# Shaping a nanobody against a DUF5678 protein

The surface this nanobody covers spans a helix bearing acidic and hydrophobic side chains, a loop rich in charged residues, and the strand that follows. It belongs to the target, a DUF5678 domain-containing protein from the TACK group.

Target sequence, possibly one domain of the protein: MKSVLVIKGEEVYAQNKEKLEKTHLGKIVAIEIEYGDIAGIGSSLDEAYEKAVKKYPDRKFYFRKVGPQPAPTYLF

Starting nanobody: QVQLVETGGGLVQAGGSLRLSCVASGGISGIAFMGWFRQAPGKERDFVAGIFRIGGSIYYQDSVKGRFTISRDNAKNTVYLQMNSLKPEDTAVYYCKADYFSEDVLVMDGFVWGRGTLVTVSS

Computed backbone of the complex, before any changes:
């Protein structure tokens, strides 16, 4: 069962998919899910998260690889 | 849920040093980030330094690079912020933060703040 946060995060991704995939394919995006902002983009989870937490220290994020399918393996 | 306790704040003259400590206890499983933020009077809370996941990328705000050092003692579940060459603009309440990723690892859906410790740097 996918969490509400994953569902909302994928909706935000879908709204931005063409732009993200045109210029950031293969990167990791941090999506702030309450208001739907692209909060950070980086070459790694840590880089994307660092940018996102600097911008929104009190918010929750969905992390997603930019590409045709989500990539759930970036904890490493 | 994790509890965070900061210590080490105080009054120091410009050019001086302080070492902040943040001890994490309780539910430490799932923490992917620990770090320091600060809030100066009339400002929003601002990132200072952080240690990310095992193996552990370290990031600093540009204004503190070369002066502040973050480190971690895994045996004590403690994160330190060594602050050298302190300036009046470093005056703020310093907060420790811990962020959880869910078991799905796609979501950061929880975080805990410490109560904060005041650092005052006089000229």
């Amino acid at each position: 069962m996918k969490s509400v946060l994953v569902i909302k995060g994928e909706e935000v991704y879908a709204q931005n998919k063409e732009k993200l995939e045109k210029t950031h394919l293969g990167k990791i995006v941090a999506i702030e899910i309450e208001y739907g902002d692209i909060a950070g983009i980086g070459s790694s989870l840590d880089e994307a998260y660092e940018k996102a937490v600097k911008k929104y220290p009190d918010r929750k994020f969905y992390f997603r690889k930019v590409g045709p399918q989500p990539a759930p393996t970036y904890l490493f | 849920q994790v509890q965070l306790v900061e210590t080490g704040g105080g009054l120091v003259q410009a050019g001086g040093s302080l070492r902040l400590s943040c001890v994490a206890s309780g539910g430490i499983s799932g923490i992917a980030f620990m770090g320091w933020f600060r809030q100066a009077p009339g400002k929003e809370r601002d990132f200072v330094a952080g240690i990310f996941r095992i193996g552990g990328s370290i990031y600093y705000q540009d204004s503190v690079k070369g002066r502040f050092t973050i480190s971690r003692d895994n045996a004590k579940n403690t994160v330190y912020l060594q602050m050298n060459s302190l300036k009046p603009e470093d005056t703020a309440v310093y907060y420790c933060k811990a962020d959880y990723f869910s078991e799905d690892v796609l979501v950061m859906d929880g975080f805990v703040w410490g109560r904060g410790t005041l650092v005052t740097v006089s000229s």

All structures and outcomes here come from computation and would need testing at the bench. Numbering is sequential along each chain, not by an antibody scheme.

Each mutant is made from the template, the best design so far, and compared with it. Mutations are always in the binder, whose variable loops are CDR1, CDR2 and CDR3.

## 1. p.Arg53Trp and p.Lys97Ile

What happens when basic residues in CDR2 and CDR3 turn hydrophobic?

Prediction: A large loss, so the template stays. In the template, Arg53 has no steady target partner, while Lys97 hydrogen-bonds to the backbone of target Pro57. Isoleucine's side chain cannot make that bond, but the mutant has no reliable placement, and neither mutation can be singled out.

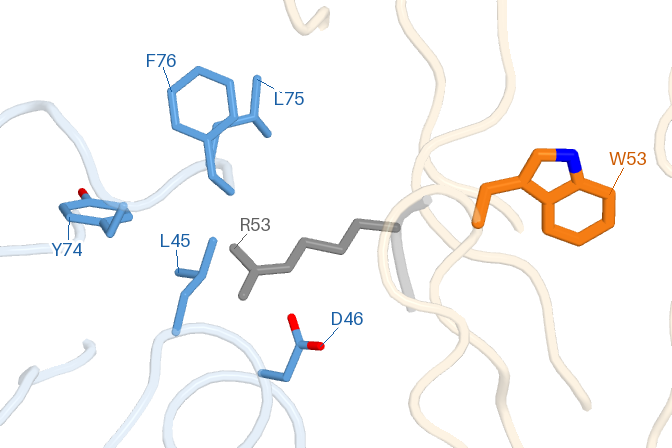
Close-up of p.Arg53Trp laid onto the template's pose, old side chain gray and new orange, with target Leu45, Asp46 and Phe76 in blue. The close-ups each come from a single predicted structure, whose polar contacts are dashed; the discussion ignores those that don't recur across predictions.

## 2. p.Lys97Leu

What does leucine do in place of this CDR3 lysine?

Prediction: The mutant is far less likely to bind, by the model, and is dropped. Leucine lacks the amino group that bonds to the backbone of target Pro57, and no dependable complex emerges. That polar link may anchor the binder to the target loop.

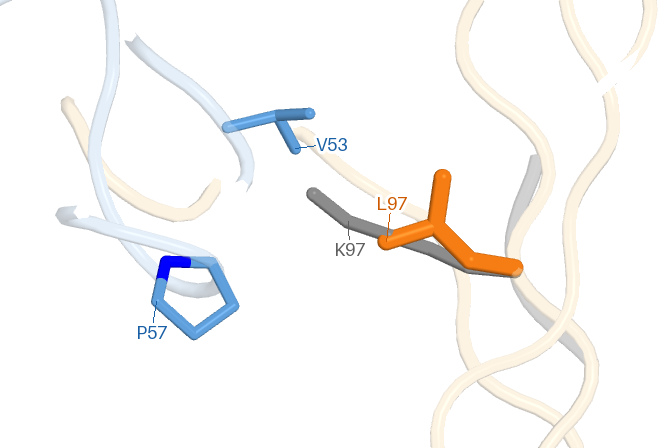
The p.Lys97Leu mutant laid onto the template's pose, beside target Val53 and Pro57.

## 3. p.Met108Arg and p.Phe111Lys

How does CDR3 fare with two more positive charges?

Prediction: A loss, and neither is kept. Met108 lies against target Tyr49 and Phe61 and pairs backbones with Phe61, while Phe111 touches target Asp58. The mutant's position is uncertain. A charge beside those aromatic rings may be costly to bury, though the mutations are not tested separately.

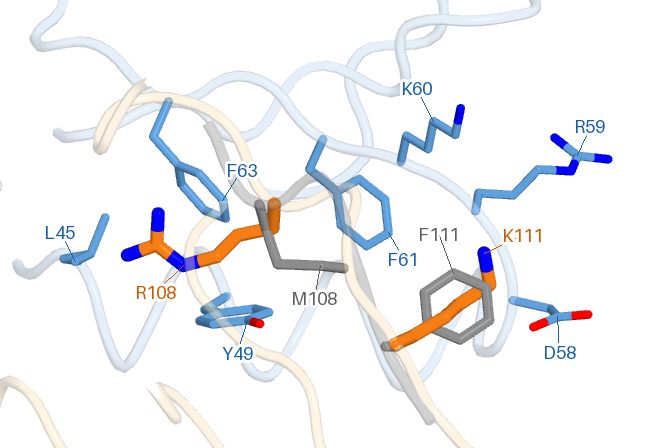
Mutations p.Met108Arg and p.Phe111Lys with target Tyr49, Asp58 and Phe61.

## 4. p.Asp99Tyr

What follows when a short CDR3 acid becomes tyrosine?

Prediction: Binding is less likely, by the model, so Asp99 stays. Aspartate rests against target Tyr49 and hydrogen-bonds to it. The mutant cannot be placed with confidence. Tyrosine can also hydrogen-bond, but its much longer side chain probably cannot reproduce that geometry.

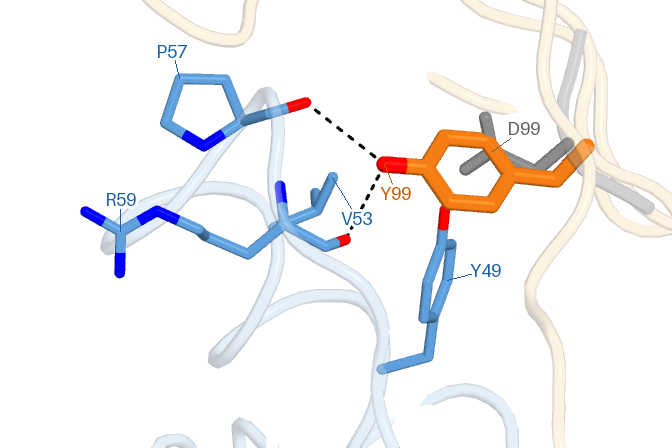
Close-up of p.Asp99Tyr with target Tyr49, Val53 and Arg59.

## 5. p.Asp99Phe

How does phenylalanine compare with the same aspartate?

Prediction: A loss, leaving the template unchanged. Phenylalanine's ring cannot replace the hydrogen bond to target Tyr49, and the binding mode is again unresolved. Both aromatic mutants suggest that this site prefers a compact polar group.

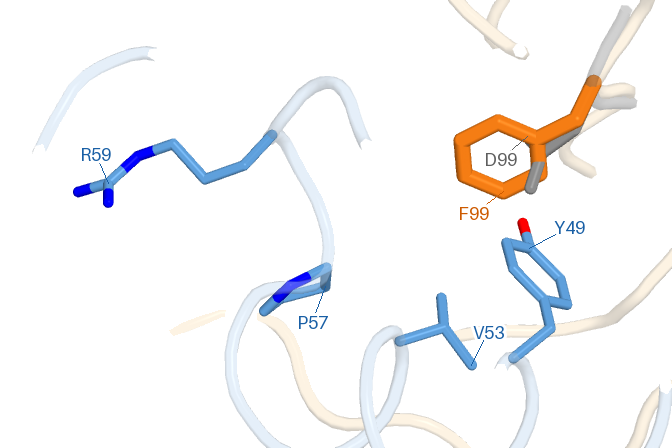
Close-up of p.Asp99Phe with target Tyr49, Val53 and Arg59.

## 6. p.Phe111Trp

What does a larger aromatic ring do late in CDR3?

Prediction: A gain, and this mutant becomes the template. Phe111 only touches target Asp58. Trp111 keeps that contact, adds a hydrogen bond to Asp58 and reaches target Arg59 and Lys60. Binder Asp109 also settles against target Leu5 and Lys60. The indole probably suits this polar loop because it combines a broad face with a hydrogen-bond donor.

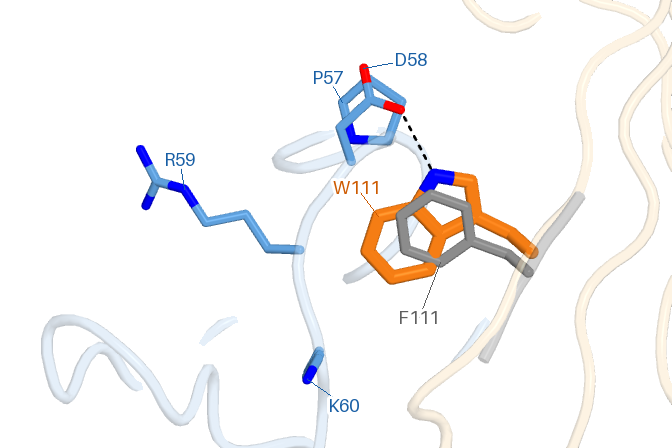
Mutation p.Phe111Trp beside target Asp58, Arg59 and Lys60.

## 7. p.Lys97Phe and p.Asp109Trp

What if two charged CDR3 residues become aromatic?

Prediction: A large loss, and both mutations are discarded. In the template, Lys97 bonds to the backbone of target Pro57, and Asp109 meets target Leu5 and Lys60. The mutant has no trustworthy pose. Mutant 2 makes the missing lysine a suspect, but tryptophan's share is unknown.

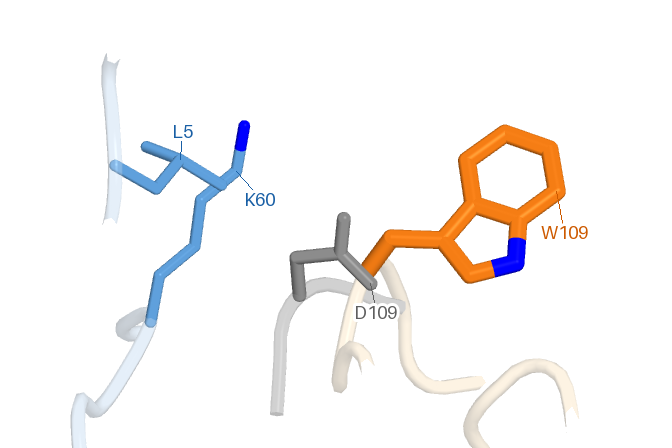
Mutation p.Asp109Trp laid onto the template's pose, near target Leu5 and Lys60.

## 8. p.Ile54Arg and p.Tyr59Glu

How does CDR2 respond to a new positive and a new negative charge?

Prediction: By the model, this mutant is less likely to bind, and the template stands. Arg54 touches target Phe76, as Ile54 does. Tyr59 lies against target Asp46 and Glu50 and bonds to the Glu47 backbone, whereas Glu59 meets only Glu50, acid against acid. Repulsion is a plausible cause, although Arg54 may contribute.

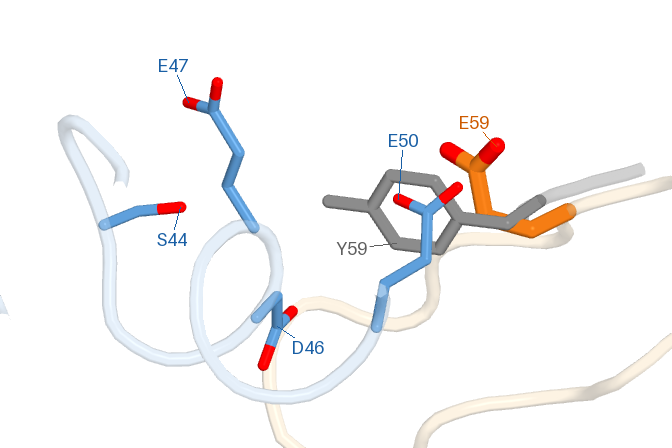
Close-up of p.Tyr59Glu with target Asp46, Glu47 and Glu50.

## 9. p.Lys97Phe

What does this CDR3 mutation do alone?

Prediction: A large loss, so Lys97 remains. The ring cannot supply lysine's hydrogen bond to the backbone of target Pro57, and no convincing complex forms. This mutation could therefore account for the outcome of mutant 7 without any help from Trp109.

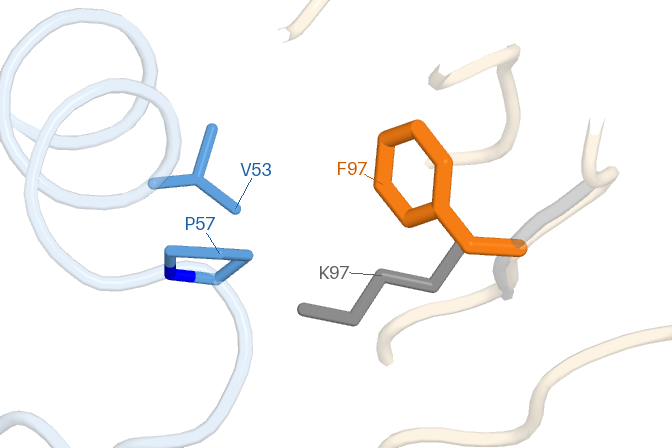
The p.Lys97Phe mutant laid onto the template's pose, beside target Val53 and Pro57.

## 10. p.Leu106Phe

What comes of exchanging a CDR3 leucine for a ring?

Prediction: Essentially no change, and Leu106 is retained. Both residues pair backbones with target Phe63. Leucine also leans on Phe63, while phenylalanine instead reaches target Leu45, Thr73 and Phe76. The new contacts seem to be a roughly even trade.

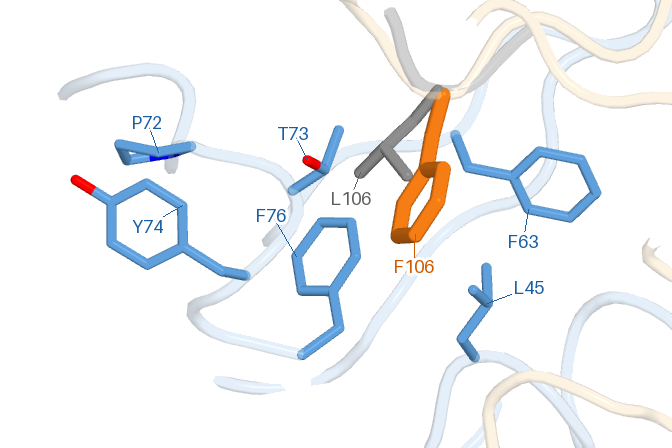
Mutation p.Leu106Phe among target Leu45, Phe63, Thr73 and Phe76.

## 11. p.Ser57Lys

How does lysine fare in place of a CDR2 serine?

Prediction: The model rates binding less likely, so serine stays. Ser57 hydrogen-bonds to target Asp46. Lys57 still touches that acid but forms neither a hydrogen bond nor a salt bridge. A short, well-placed donor apparently matters more here than opposite charge.

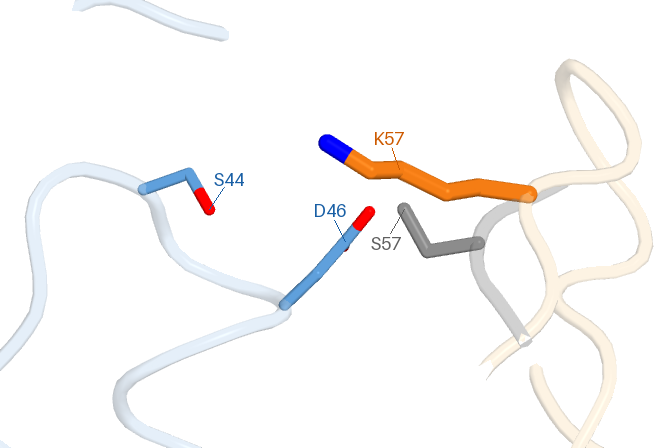
Close-up of p.Ser57Lys with target Ser44 and Asp46.

## 12. p.Phe52Leu

What happens when a CDR2 ring gives way to leucine?

Prediction: A loss, and Phe52 is kept. Phenylalanine covers target Leu45, Asp46 and Tyr49. Leucine no longer reaches Leu45, and binder Phe101 loses touch with it too. The smaller side chain probably covers this part of the helix less completely.

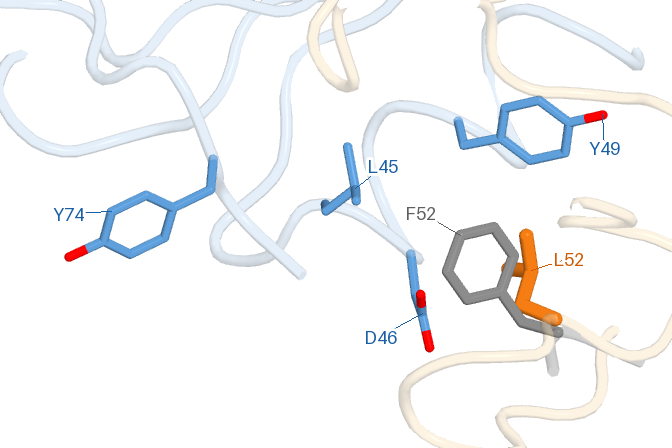
Mutation p.Phe52Leu beside target Leu45, Asp46 and Tyr49.

## 13. p.Phe33Met

What happens when a CDR1 ring gives way to methionine?

Prediction: The mutant is more likely to bind, by the model, and becomes the template, with Trp111 carried along. Met33 keeps phenylalanine's contact with target Tyr49 and adds Val53. Binder Ala32, Phe52 and Ile54 gain contacts with target Tyr49, Val53 and Leu45, respectively, while binder Phe101 loses Leu45. A flexible hydrophobic chain may let the loops fit the helix more closely.

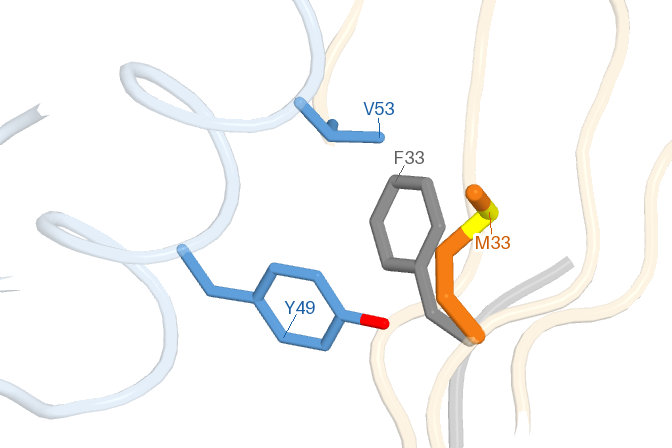
Mutation p.Phe33Met beside target Tyr49 and Val53.

## 14. p.Ser57Asn and p.Phe101Asn

What is the effect of asparagines in CDR2 and CDR3?

Prediction: Binding is about as likely as before, and the template stays. Asn57 preserves serine's side-chain and backbone hydrogen bonds to target Asp46. Asn101 gives up phenylalanine's contact with target Phe63 and finds no lasting partner. Binder Phe47 gains target Glu50, while binder Leu106 loses target Phe76. Unless the effects cancel, the ring at 101 appears dispensable.

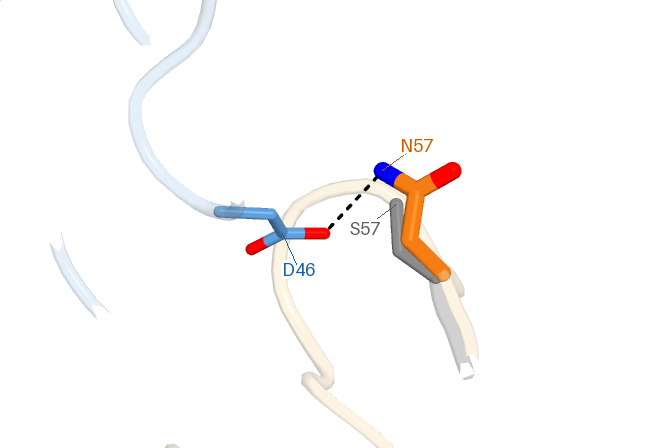
Close-up of p.Ser57Asn with target Asp46.

## 15. p.Tyr59Asn and p.Phe101Tyr

What if tyrosine leaves CDR2 and appears in CDR3?

Prediction: A large loss, so neither mutation carries forward. Tyr59 spans target Asp46 and Glu50, whereas Asn59 contacts only Glu50, albeit with a hydrogen bond. Tyr101 lacks phenylalanine's contact with target Phe63. Since mutant 14 tolerates losing that contact, position 59 is the likelier cause, though it is not isolated here.

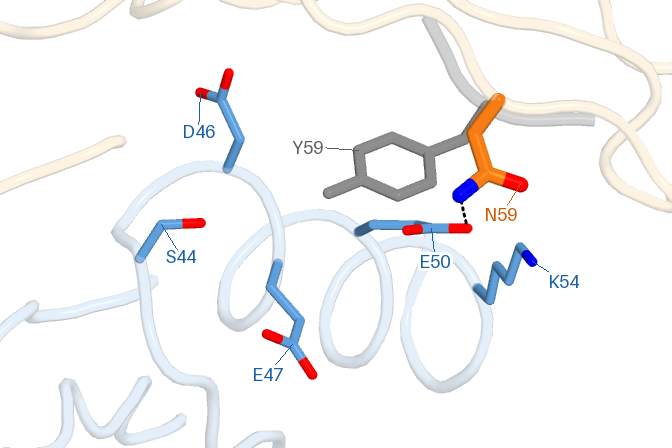
Close-up of p.Tyr59Asn with target Asp46, Glu47 and Glu50.

## 16. p.Gly55Tyr

What does a bulky side chain do in place of a CDR2 glycine?

Prediction: Neither gain nor loss, and glycine remains. Tyr55 keeps the hydrogen bond from its backbone to target Asp46 and also rests on target Ser44 and Asp46. The contacts do not explain why this extra coverage brings no benefit.

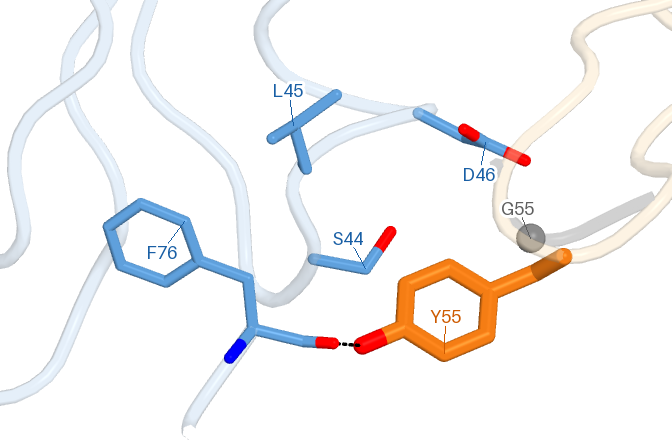
Mutation p.Gly55Tyr near target Ser44, Leu45 and Asp46.

## 17. p.Ile54Met and p.Val105His

How does replacing branched side chains in CDR2 and CDR3 turn out?

Prediction: A gain, and both mutations join the template. Ile54 touches target Leu45, but Met54 has no steady partner. Conversely, His105 reaches target Phe76, where Val105 makes no lasting contact. Binder Arg53 now forms a salt bridge with target Asp46, and binder Phe47 meets target Glu50. Meanwhile, binder Gly55 loses its backbone bond to Asp46, and binder Leu106 leaves Phe76. The benefit may come from this wider rearrangement, and neither mutation can take sole credit.

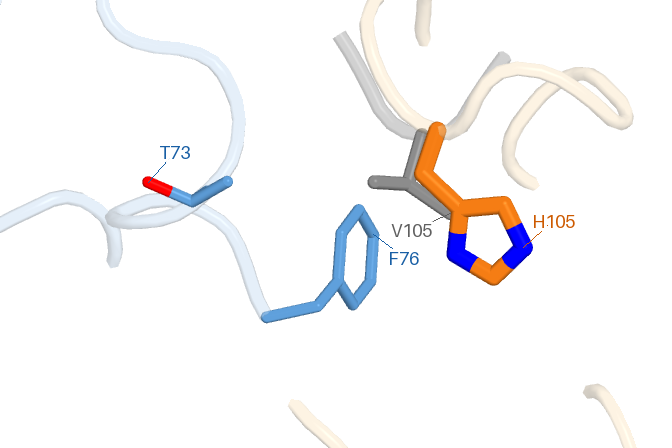
Close-up of p.Val105His with target Thr73 and Phe76.

## 18. p.Asp104Tyr and p.Leu106Ile

What do a new ring and a shifted side-chain branch do in CDR3?

Prediction: Binding becomes less likely, by the model, and both are set aside. Asp104 grazes target Ser3 and Val6, while Tyr104 holds no steady contact. Ile106 keeps the backbone bond to target Phe63 but trades leucine's contacts with target Val6, Tyr62 and Pro72 for Phe63 and Leu75. Either mutation could be responsible.

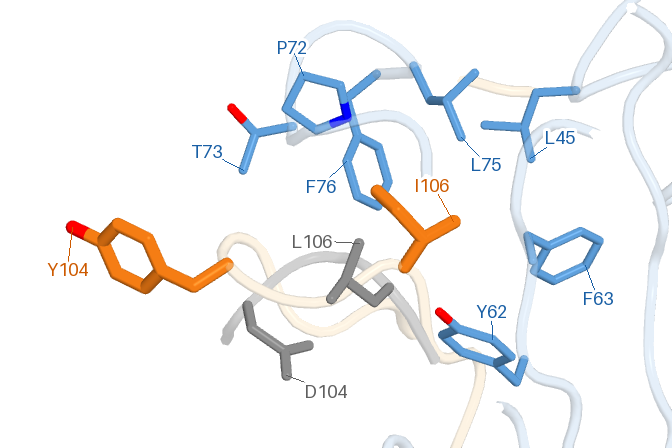
Mutations p.Leu106Ile and p.Asp104Tyr with target Tyr62, Phe63, Pro72 and Leu75.

## 19. p.Tyr59Leu

How does leucine compare with this CDR2 tyrosine?

Prediction: A large loss, so Tyr59 stays. Tyrosine lies across target Asp46, Glu47 and Glu50 and bonds to the Glu47 backbone, while leucine touches only Glu50. Target Asp46 also loses its salt bridge with binder Arg53 and its bond to the backbone of binder Ser57. The ring and hydroxyl seem to steady the surrounding CDR2 contacts.

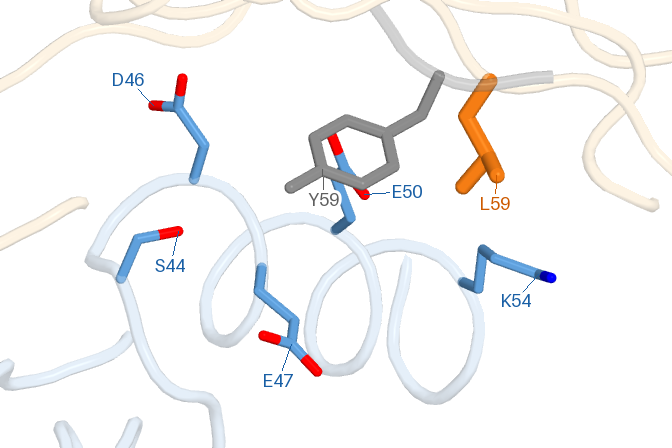
Close-up of p.Tyr59Leu with target Asp46, Glu47 and Glu50.

## The resulting design

The best design is mutant 17, which carries p.Phe33Met, p.Ile54Met, p.Val105His and p.Phe111Trp. It shows a large predicted gain over the start, and its interface is modelled with confidence.

Final sequence: QVQLVETGGGLVQAGGSLRLSCVASGGISGIAMMGWFRQAPGKERDFVAGIFRMGGSIYYQDSVKGRFTISRDNAKNTVYLQMNSLKPEDTAVYYCKADYFSEDHLVMDGWVWGRGTLVTVSS

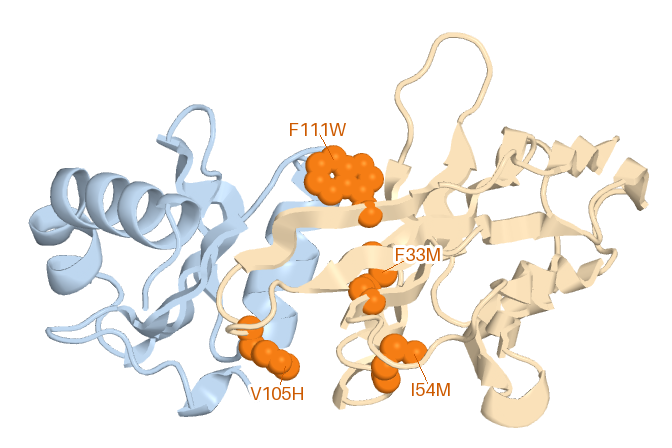
The whole final complex, target pale blue and binder pale orange, with side chains that differ from the start as orange spheres.

## What this target wants from a binder

Along the acidic part of the target helix, at Asp46, Glu47 and Glu50, the predictions favor binder Tyr59 and a short hydrogen-bonding residue at 57, with Arg53 supplying a salt bridge in the best design. Around target Tyr49, they favor an aromatic ring at binder position 52, flexible methionine at 33 and compact, polar aspartate at 99.

At the target loop, they favor binder Lys97 bonding to the backbone of target Pro57, and binder Trp111 bonding to target Asp58. Along the strand, binder Leu106 and Met108 pair backbones with target Phe63 and Phe61 and provide hydrophobic contact, with phenylalanine also tolerated at 106. Binder Met54 and His105 are supported only as a pair.

Above all, the predictions advise against hydrophobic replacements for binder Lys97 and against giving up Tyr59. They also disfavor aromatic rings at 99, lysine at 57, leucine at 52, positive charges at 108 and 111 together, and Tyr104 combined with Ile106.